# Reading a nanobody's grip on a hemerythrin-like domain

The surface covered here is a helical face of the target, crowded with acidic side chains and dotted with aromatic ones. The target is a hemerythrin-like domain-containing protein from an unclassified member of the Spirochaetota, and the binder is a nanobody, which reaches it mainly through its three CDR loops. Every structure and every binding outcome below is a computer's prediction, not a laboratory measurement.

Target sequence: MPFVEWKDELSVGVQSIDAQHKNLLGIINELHDAMQHGKGKDALFSVFEKMSQYADEHFTYEEKILTDHNYPLLAGQKAQHEEFTRKAEEFKEGFDSGRALISVSVLDFLRDWWVSHIAQSDKKYASFLEGKDVK

Starting binder sequence: DVQLVESGGGLVQPGGSLRLSCAASGDTSGLNKMGWYRQAPGKQRELVATISSYGRIRYADSVKGRFTISRDNAKNTVYLQMNSLRPEDTAVYYCNAGGFGPDGELEHYWGQGTLVTVSS

Here is the predicted structure of the unmutated complex.
């Protein structure tokens, strides 16, 4: 069983966004698998950077769709995206300085944050976008 | 295919300014985010700044307050205004552009780079 599992209830009804959510959960599983196989810190950091870059591109994509359709709760969505970005930068600083390692607590944060964000915040825009021909 | 052409690099004294530009050409319809990375000799390439087509901006901490990224969507061109330059800003600056393909894979394009030298 993967560290984090896609479930159909996480779908927001937008094929492009669902694909990105699935890929992002897959990168979190890559990080978990690398840790379970005892990879060195450079390899773990490389996967973490991949996740961070993917997340930033995904937030940019999602916010553009919501901006284009005048989603009324966009400010809240942006605030959550900025909080994740700030936390990811905090982890990166700890890794770069040698004060912290990529650990089980980092993996738990990534899984819990993404599943909760999709299930709670992203699902709110799913009904708003319904019928607006967003693919 | 997307081609990125950087310009504006050069030699400048500490405290000086430079403005970099990067023009994208080719199939630019899928580009969402553009930005700048830099690589000093013997160092890994690092993010400097990014900007989306709708104005989402990120900066590296080391350049916040000194560099400003901007974008002209009609020209598919991104600019980096670099002020208060320091010797540690010496690097090759690379333009980057990217977006998602239809299956959610990241697609990235890179320019050939423009050299910025801050002599002191």

Both chains are numbered sequentially as shown. On the target, Asp56, Glu57, Glu63, Glu82 and Glu89 supply negative charge, while Tyr54, His58, Phe59 and Tyr61 offer aromatic surface. In the starting binder, Lys33 (CDR1) and Arg56 and Arg58 (CDR2) form salt bridges with the acids, and Phe100 (CDR3) nestles among the aromatics. Each trial alters the current lead, which at first is this starting binder.

## The CDR3 loop against the aromatic patch

What happens to predicted binding of the target when the binder carries Phe100Leu and Glu105Met together? Binder Phe100 rests against target Gln20, Tyr54, Glu57, His58 and Tyr61; binder Glu105 only grazes target Asn23.

Binding probably stays about level, so the current lead is unchanged. Leu100 keeps all of those contacts except Tyr61, and Met105 has no lasting contact. Leucine is also sizeable and greasy, which may be why the patch accepts it, though the paired replacements cannot be judged separately.

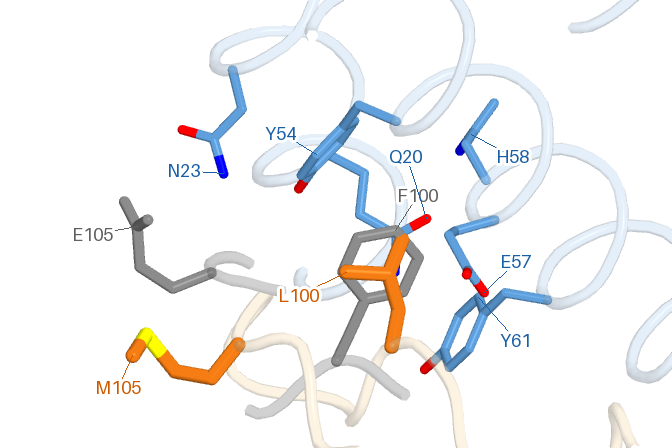
Close-up of Phe100Leu and Glu105Met, old side chains gray and new ones orange, with target residues Gln20, Asn23, Tyr54, Glu57, His58 and Tyr61 in blue. Each close-up shows one of several predicted models, with close polar atoms joined by dashes; some don't hold up in repeat predictions, and the text doesn't count them.

Does Gly104Thr make this binder stickier to the target? The backbone of binder Gly104 hydrogen-bonds to target Asn23 and Tyr54.

No, the prediction is much less sticky, and the replacement is dropped. The model cannot settle on a trustworthy placement, so there are no new contacts to read. Glycine has no side chain, and the added bulk of threonine may be hard to fit here.

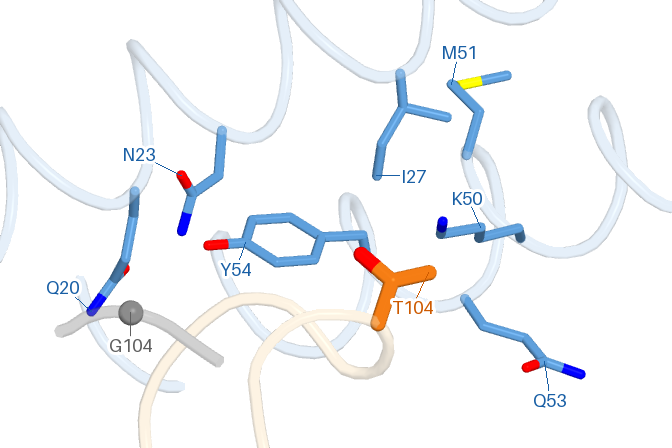
Close-up of Gly104Thr, laid onto the earlier design's pose, with target residues including Gln20, Asn23, Gln53 and Tyr54.

## The CDR2 loop over the acidic helices

Is predicted binding better after Tyr54Asn, or not? Binder Tyr54 lies against target Thr60, Glu63 and Lys64, and hydrogen-bonds to Glu63.

Not better; it is predicted to be worse, and the current lead stands. Asn54 only brushes Thr60, Glu63, Lys64 and Thr67. Asparagine is polar but much smaller than tyrosine, so it probably covers too little of this surface.

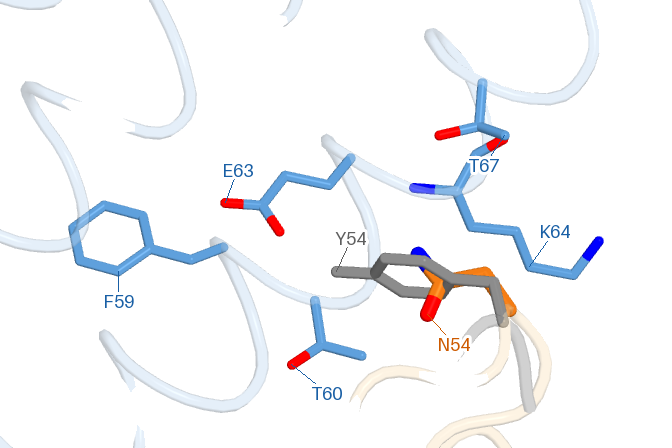
Close-up of Tyr54Asn, with target residues Phe59, Thr60, Glu63, Lys64 and Thr67.

Is the binder predicted to bind more tightly or more weakly after Arg58Glu? Binder Arg58 forms salt bridges with target Asp56 and Glu89.

Neither: the prediction is about the same, and the replacement is not carried forward. That is surprising, because Glu58 sits near Asp56, a residue of like charge, and the salt bridges from binder Lys33 to Glu57 and from binder Arg56 to Glu82 also disappear. The contacts do not explain why so little changes.

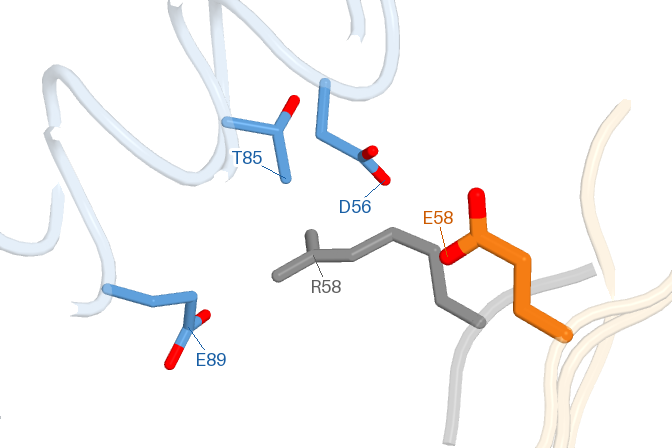
Close-up of Arg58Glu, with target residues Asp56, Thr85 and Glu89.

## Between the CDR3 and CDR2 loops

Should I expect Phe100Ser to boost binding? In the current lead, binder Phe100 still touches target Gln20, Tyr54, Glu57, His58 and Tyr61.

No, expect a steep decline; Phe100 stays. No reliable pose emerges for the serine version. Serine is small and polar, so it probably cannot fill the space that phenylalanine occupies, whereas the leucine tried earlier at least keeps a bulky hydrophobic group there.

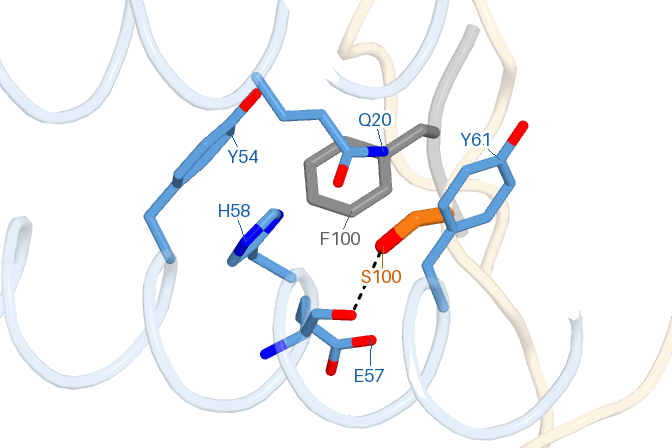
Close-up of Phe100Ser, with target residues Gln20, Tyr54, Glu57, His58 and Tyr61.

What happens to predicted binding of the target when the binder carries Arg56Phe and Gly99Ala? Binder Arg56 has salt bridges to target Asp56 and Glu82 and a hydrogen bond to Thr60. The backbone of binder Gly99 hydrogen-bonds to Glu57.

Binding probably deteriorates badly, and neither replacement is kept. The model offers no dependable arrangement of the complex. Phenylalanine has no charge to offer the acids, a likely handicap, but this trial cannot say how much of the loss belongs to Gly99Ala.

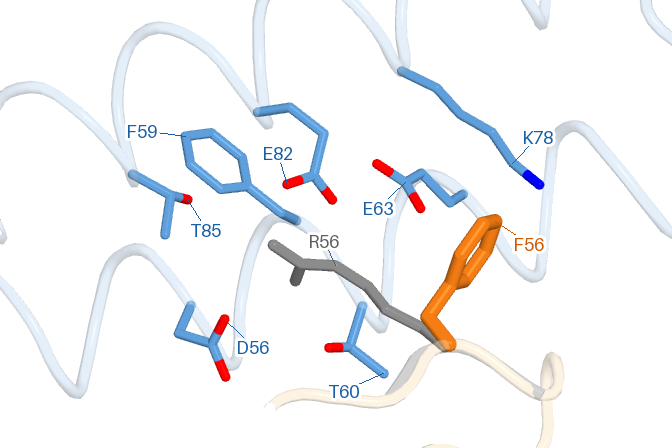
Close-up of Arg56Phe, laid onto the earlier design's pose, with target residues including Asp56, Thr60, Glu63 and Glu82.

Does Gly98Lys make this binder stickier to the target? Binder Gly98 makes only slight contact with target Glu57.

No, it is predicted to be about equally sticky, so the current lead remains as it was. Lys98 does lie against Glu57, yet the model shows no salt bridge between them, which may be why the extra contact brings no clear gain.

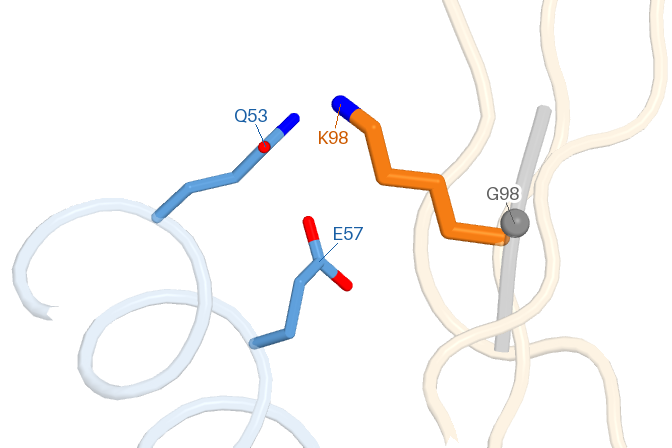
Close-up of Gly98Lys, with target residues Gln53 and Glu57.

Is predicted binding better after Glu105Arg, or not? Binder Glu105 has just a glancing contact with target Asn23.

Better, yes, by prediction, and Arg105 is carried forward in a new current lead. Its own contact with Asn23 is as slight as before. The visible gain is elsewhere: binder Asn32 now lies against target Glu57 and hydrogen-bonds to both its side chain and its backbone. Swapping a negative charge for a positive one near an acidic surface may help, but the local contacts do not prove it.

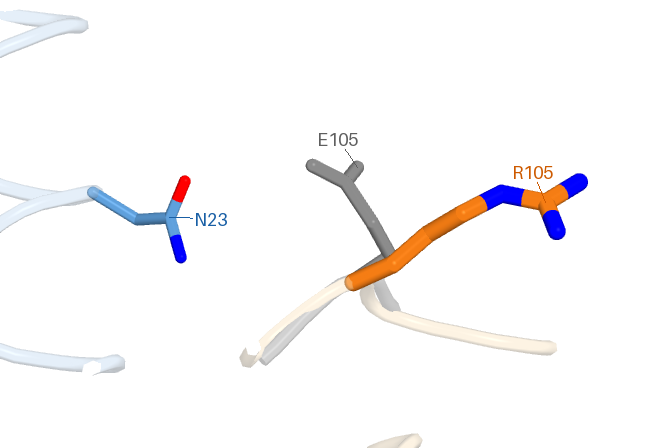
Close-up of Glu105Arg, with target residue Asn23.

## The CDR1 loop and its CDR2 neighbors

Is the binder predicted to bind more tightly or more weakly after Asn32Trp? In the new lead, binder Asn32 hydrogen-bonds to target Glu57 and to the backbone of Glu57 and Tyr61, and it also touches Thr60.

Much more weakly, apparently, so Asn32 stays. The tryptophan version has no pose the model can trust. Tryptophan is far larger and cannot replace all of asparagine's hydrogen bonds, which probably makes it a poor substitute.

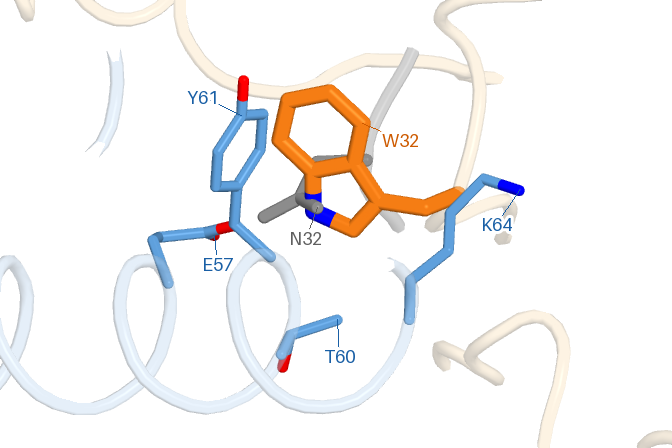
Close-up of Asn32Trp, with target residues Glu57, Thr60, Tyr61 and Lys64.

Should I expect Ser52Arg with Tyr54Ile to boost binding? Binder Ser52 has a faint contact with target Thr60. Binder Tyr54 covers Thr60, Glu63 and Lys64, with hydrogen bonds to Glu63 and the backbone of Thr60.

No, expect a sharp decline; both replacements are set aside. The predicted placement is too uncertain to interpret. Isoleucine lacks tyrosine's hydroxyl and aromatic ring, a plausible cost, but the share due to Ser52Arg is unknown.

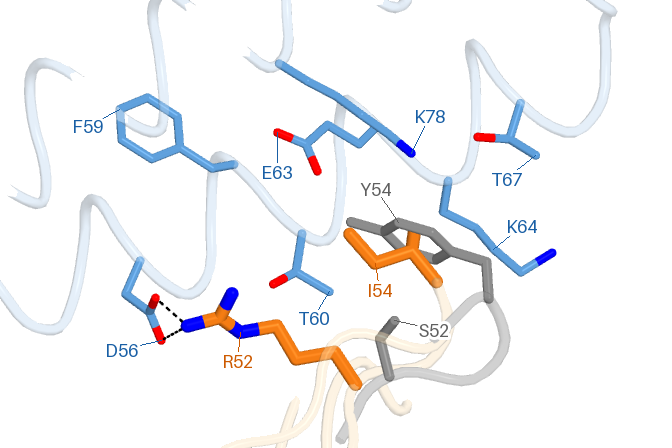
Close-up of Ser52Arg and Tyr54Ile, with target residues including Asp56, Thr60, Glu63, Lys64 and Lys78.

What happens to predicted binding of the target when the binder carries Arg56Thr and Arg58Asn? Binder Arg56 forms salt bridges with target Asp56, Glu63 and Glu82 and also contacts Thr60; binder Arg58 pairs with Asp56 and Glu89.

Binding probably deteriorates by a wide margin, and both arginines stay. Once more, no confident complex is available to inspect. Two positive charges vanish opposite a cluster of acids, which likely hurts, though the pair does not show which loss matters more.

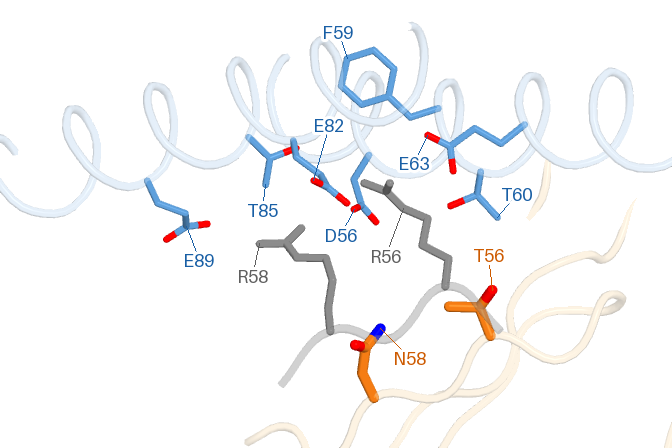
Close-up of Arg56Thr and Arg58Asn, with target residues including Asp56, Thr60, Glu63, Glu82 and Glu89.

Does Arg56Val, on its own, make this binder stickier to the target? The arginine's partners are again target Asp56, Glu63, Glu82 and Thr60.

No, it is predicted to be far less sticky, and Arg56 remains. Val56 merely skims target Lys78, and the salt bridge between binder Lys33 and Glu57 goes too. Here the replacement stands alone, so the loss can be tied to position 56: uncharged valine probably cannot answer the acids.

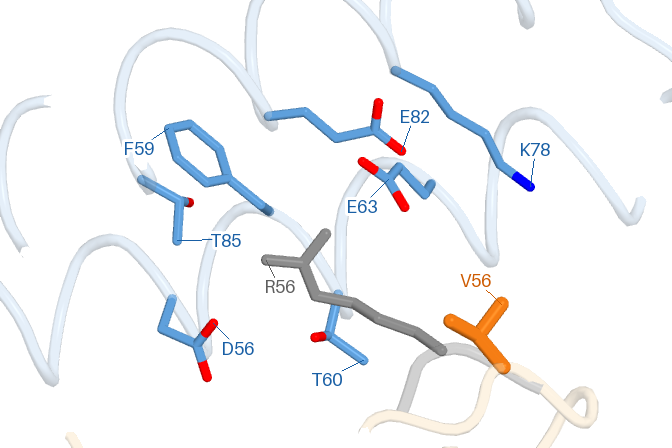
Close-up of Arg56Val, with target residues including Asp56, Thr60, Glu63, Lys78 and Glu82.

## The CDR3 base, the CDR1 loop and target Glu57

Is predicted binding better after Gly98Thr, or not? Binder Gly98 still has only a light touch on target Glu57.

Better, yes, the model suggests, and Thr98 joins Arg105 in the current lead. Thr98 hydrogen-bonds to Glu57 and lies against it. That polar link probably outweighs some losses, including the salt bridge from binder Lys33 to Glu57. Lys98, tried earlier in the starting binder, showed contact but no such hydrogen bond.

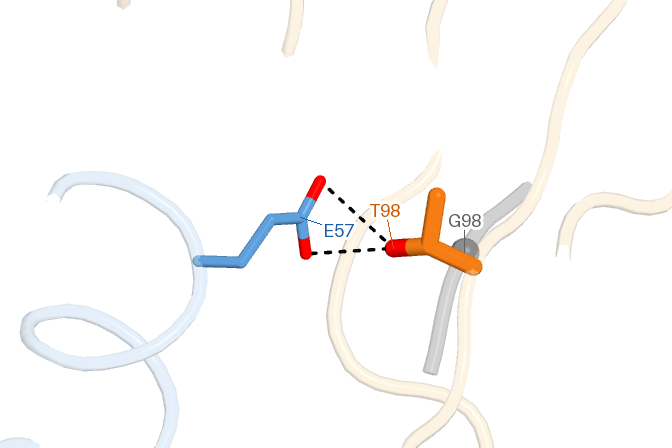
Close-up of Gly98Thr, with target residue Glu57.

Is the binder predicted to bind more tightly or more weakly after Lys33Ser and Gly99Arg together? Binder Lys33 has a salt bridge to target Asp56 and touches Glu57 and Thr60; binder Gly99 has no steady contact.

More tightly, by prediction, and both replacements are carried forward. Ser33 hydrogen-bonds to Glu57, while Arg99 finds no lasting partner. Nearby, binder Arg58 gains a salt bridge to Glu82 as binder Arg56 gives one up. The new hydrogen bond may contribute, but credit cannot be divided within the pair.

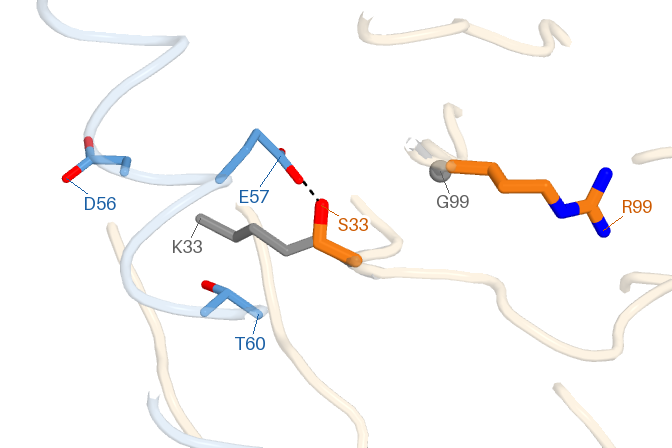
Close-up of Lys33Ser and Gly99Arg, with target residues Asp56, Glu57 and Thr60.

Should I expect Gly104Leu to boost binding? The backbone of binder Gly104 hydrogen-bonds to target Tyr54.

No, expect a decline; glycine stays. Leu104 keeps that hydrogen bond and adds contacts with target Ala19 and Asn23, but the salt bridge from binder Arg58 to Glu82 and the backbone hydrogen bond from binder Asp103 to Asn23 are lost. As with threonine, the extra bulk may disturb a close fit.

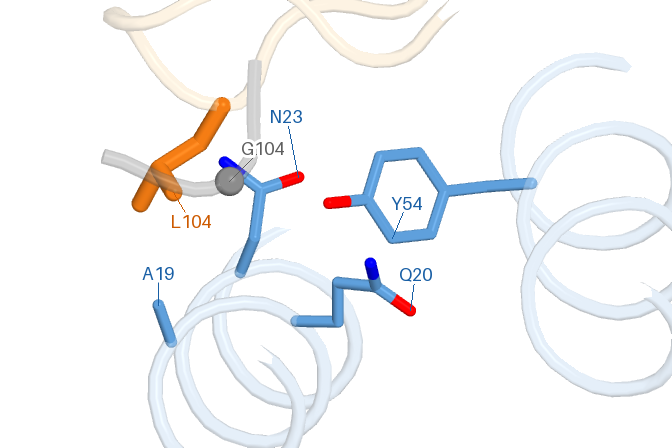
Close-up of Gly104Leu, with target residues Ala19, Gln20, Asn23 and Tyr54.

## What this target wants from a binder

The overall best is the lead carrying Glu105Arg, Gly98Thr, Lys33Ser and Gly99Arg, with predicted binding far stronger than that of the starting binder.

Final binder sequence: DVQLVESGGGLVQPGGSLRLSCAASGDTSGLNSMGWYRQAPGKQRELVATISSYGRIRYADSVKGRFTISRDNAKNTVYLQMNSLRPEDTAVYYCNATRFGPDGRLEHYWGQGTLVTVSS

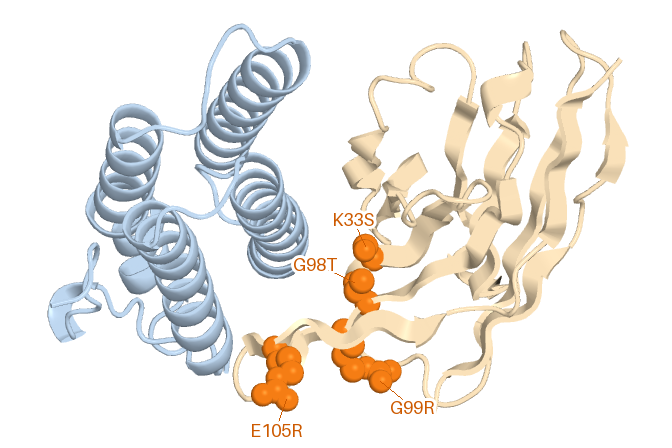
The whole final complex, target pale blue and binder pale orange, with the side chains that differ from the start as orange spheres.

The predictions favor a positive charge facing the target's acidic cluster, above all Arg56: every uncharged replacement there comes with a large predicted loss, including one made alone. Arg58 also pairs with acids, but its importance is less certain, since glutamate alone changes little. Around target Glu57, small polar side chains look useful: Asn32, Thr98 and perhaps Ser33, whose effect is not separated from that of Arg99.

Position 100 appears to need a large hydrophobic side chain to meet the aromatic patch; phenylalanine serves, leucine seems tolerable and serine is predicted to fail. Position 54 favors tyrosine, which combines breadth with a polar group. Position 104 is best left as glycine, since both larger residues tried there are predicted to weaken binding. Arginine at position 105 is favored even though its direct contact is slight. The things to avoid, then, are losing the charge at position 56, shrinking the side chain at position 100 and adding bulk at positions 32 or 104.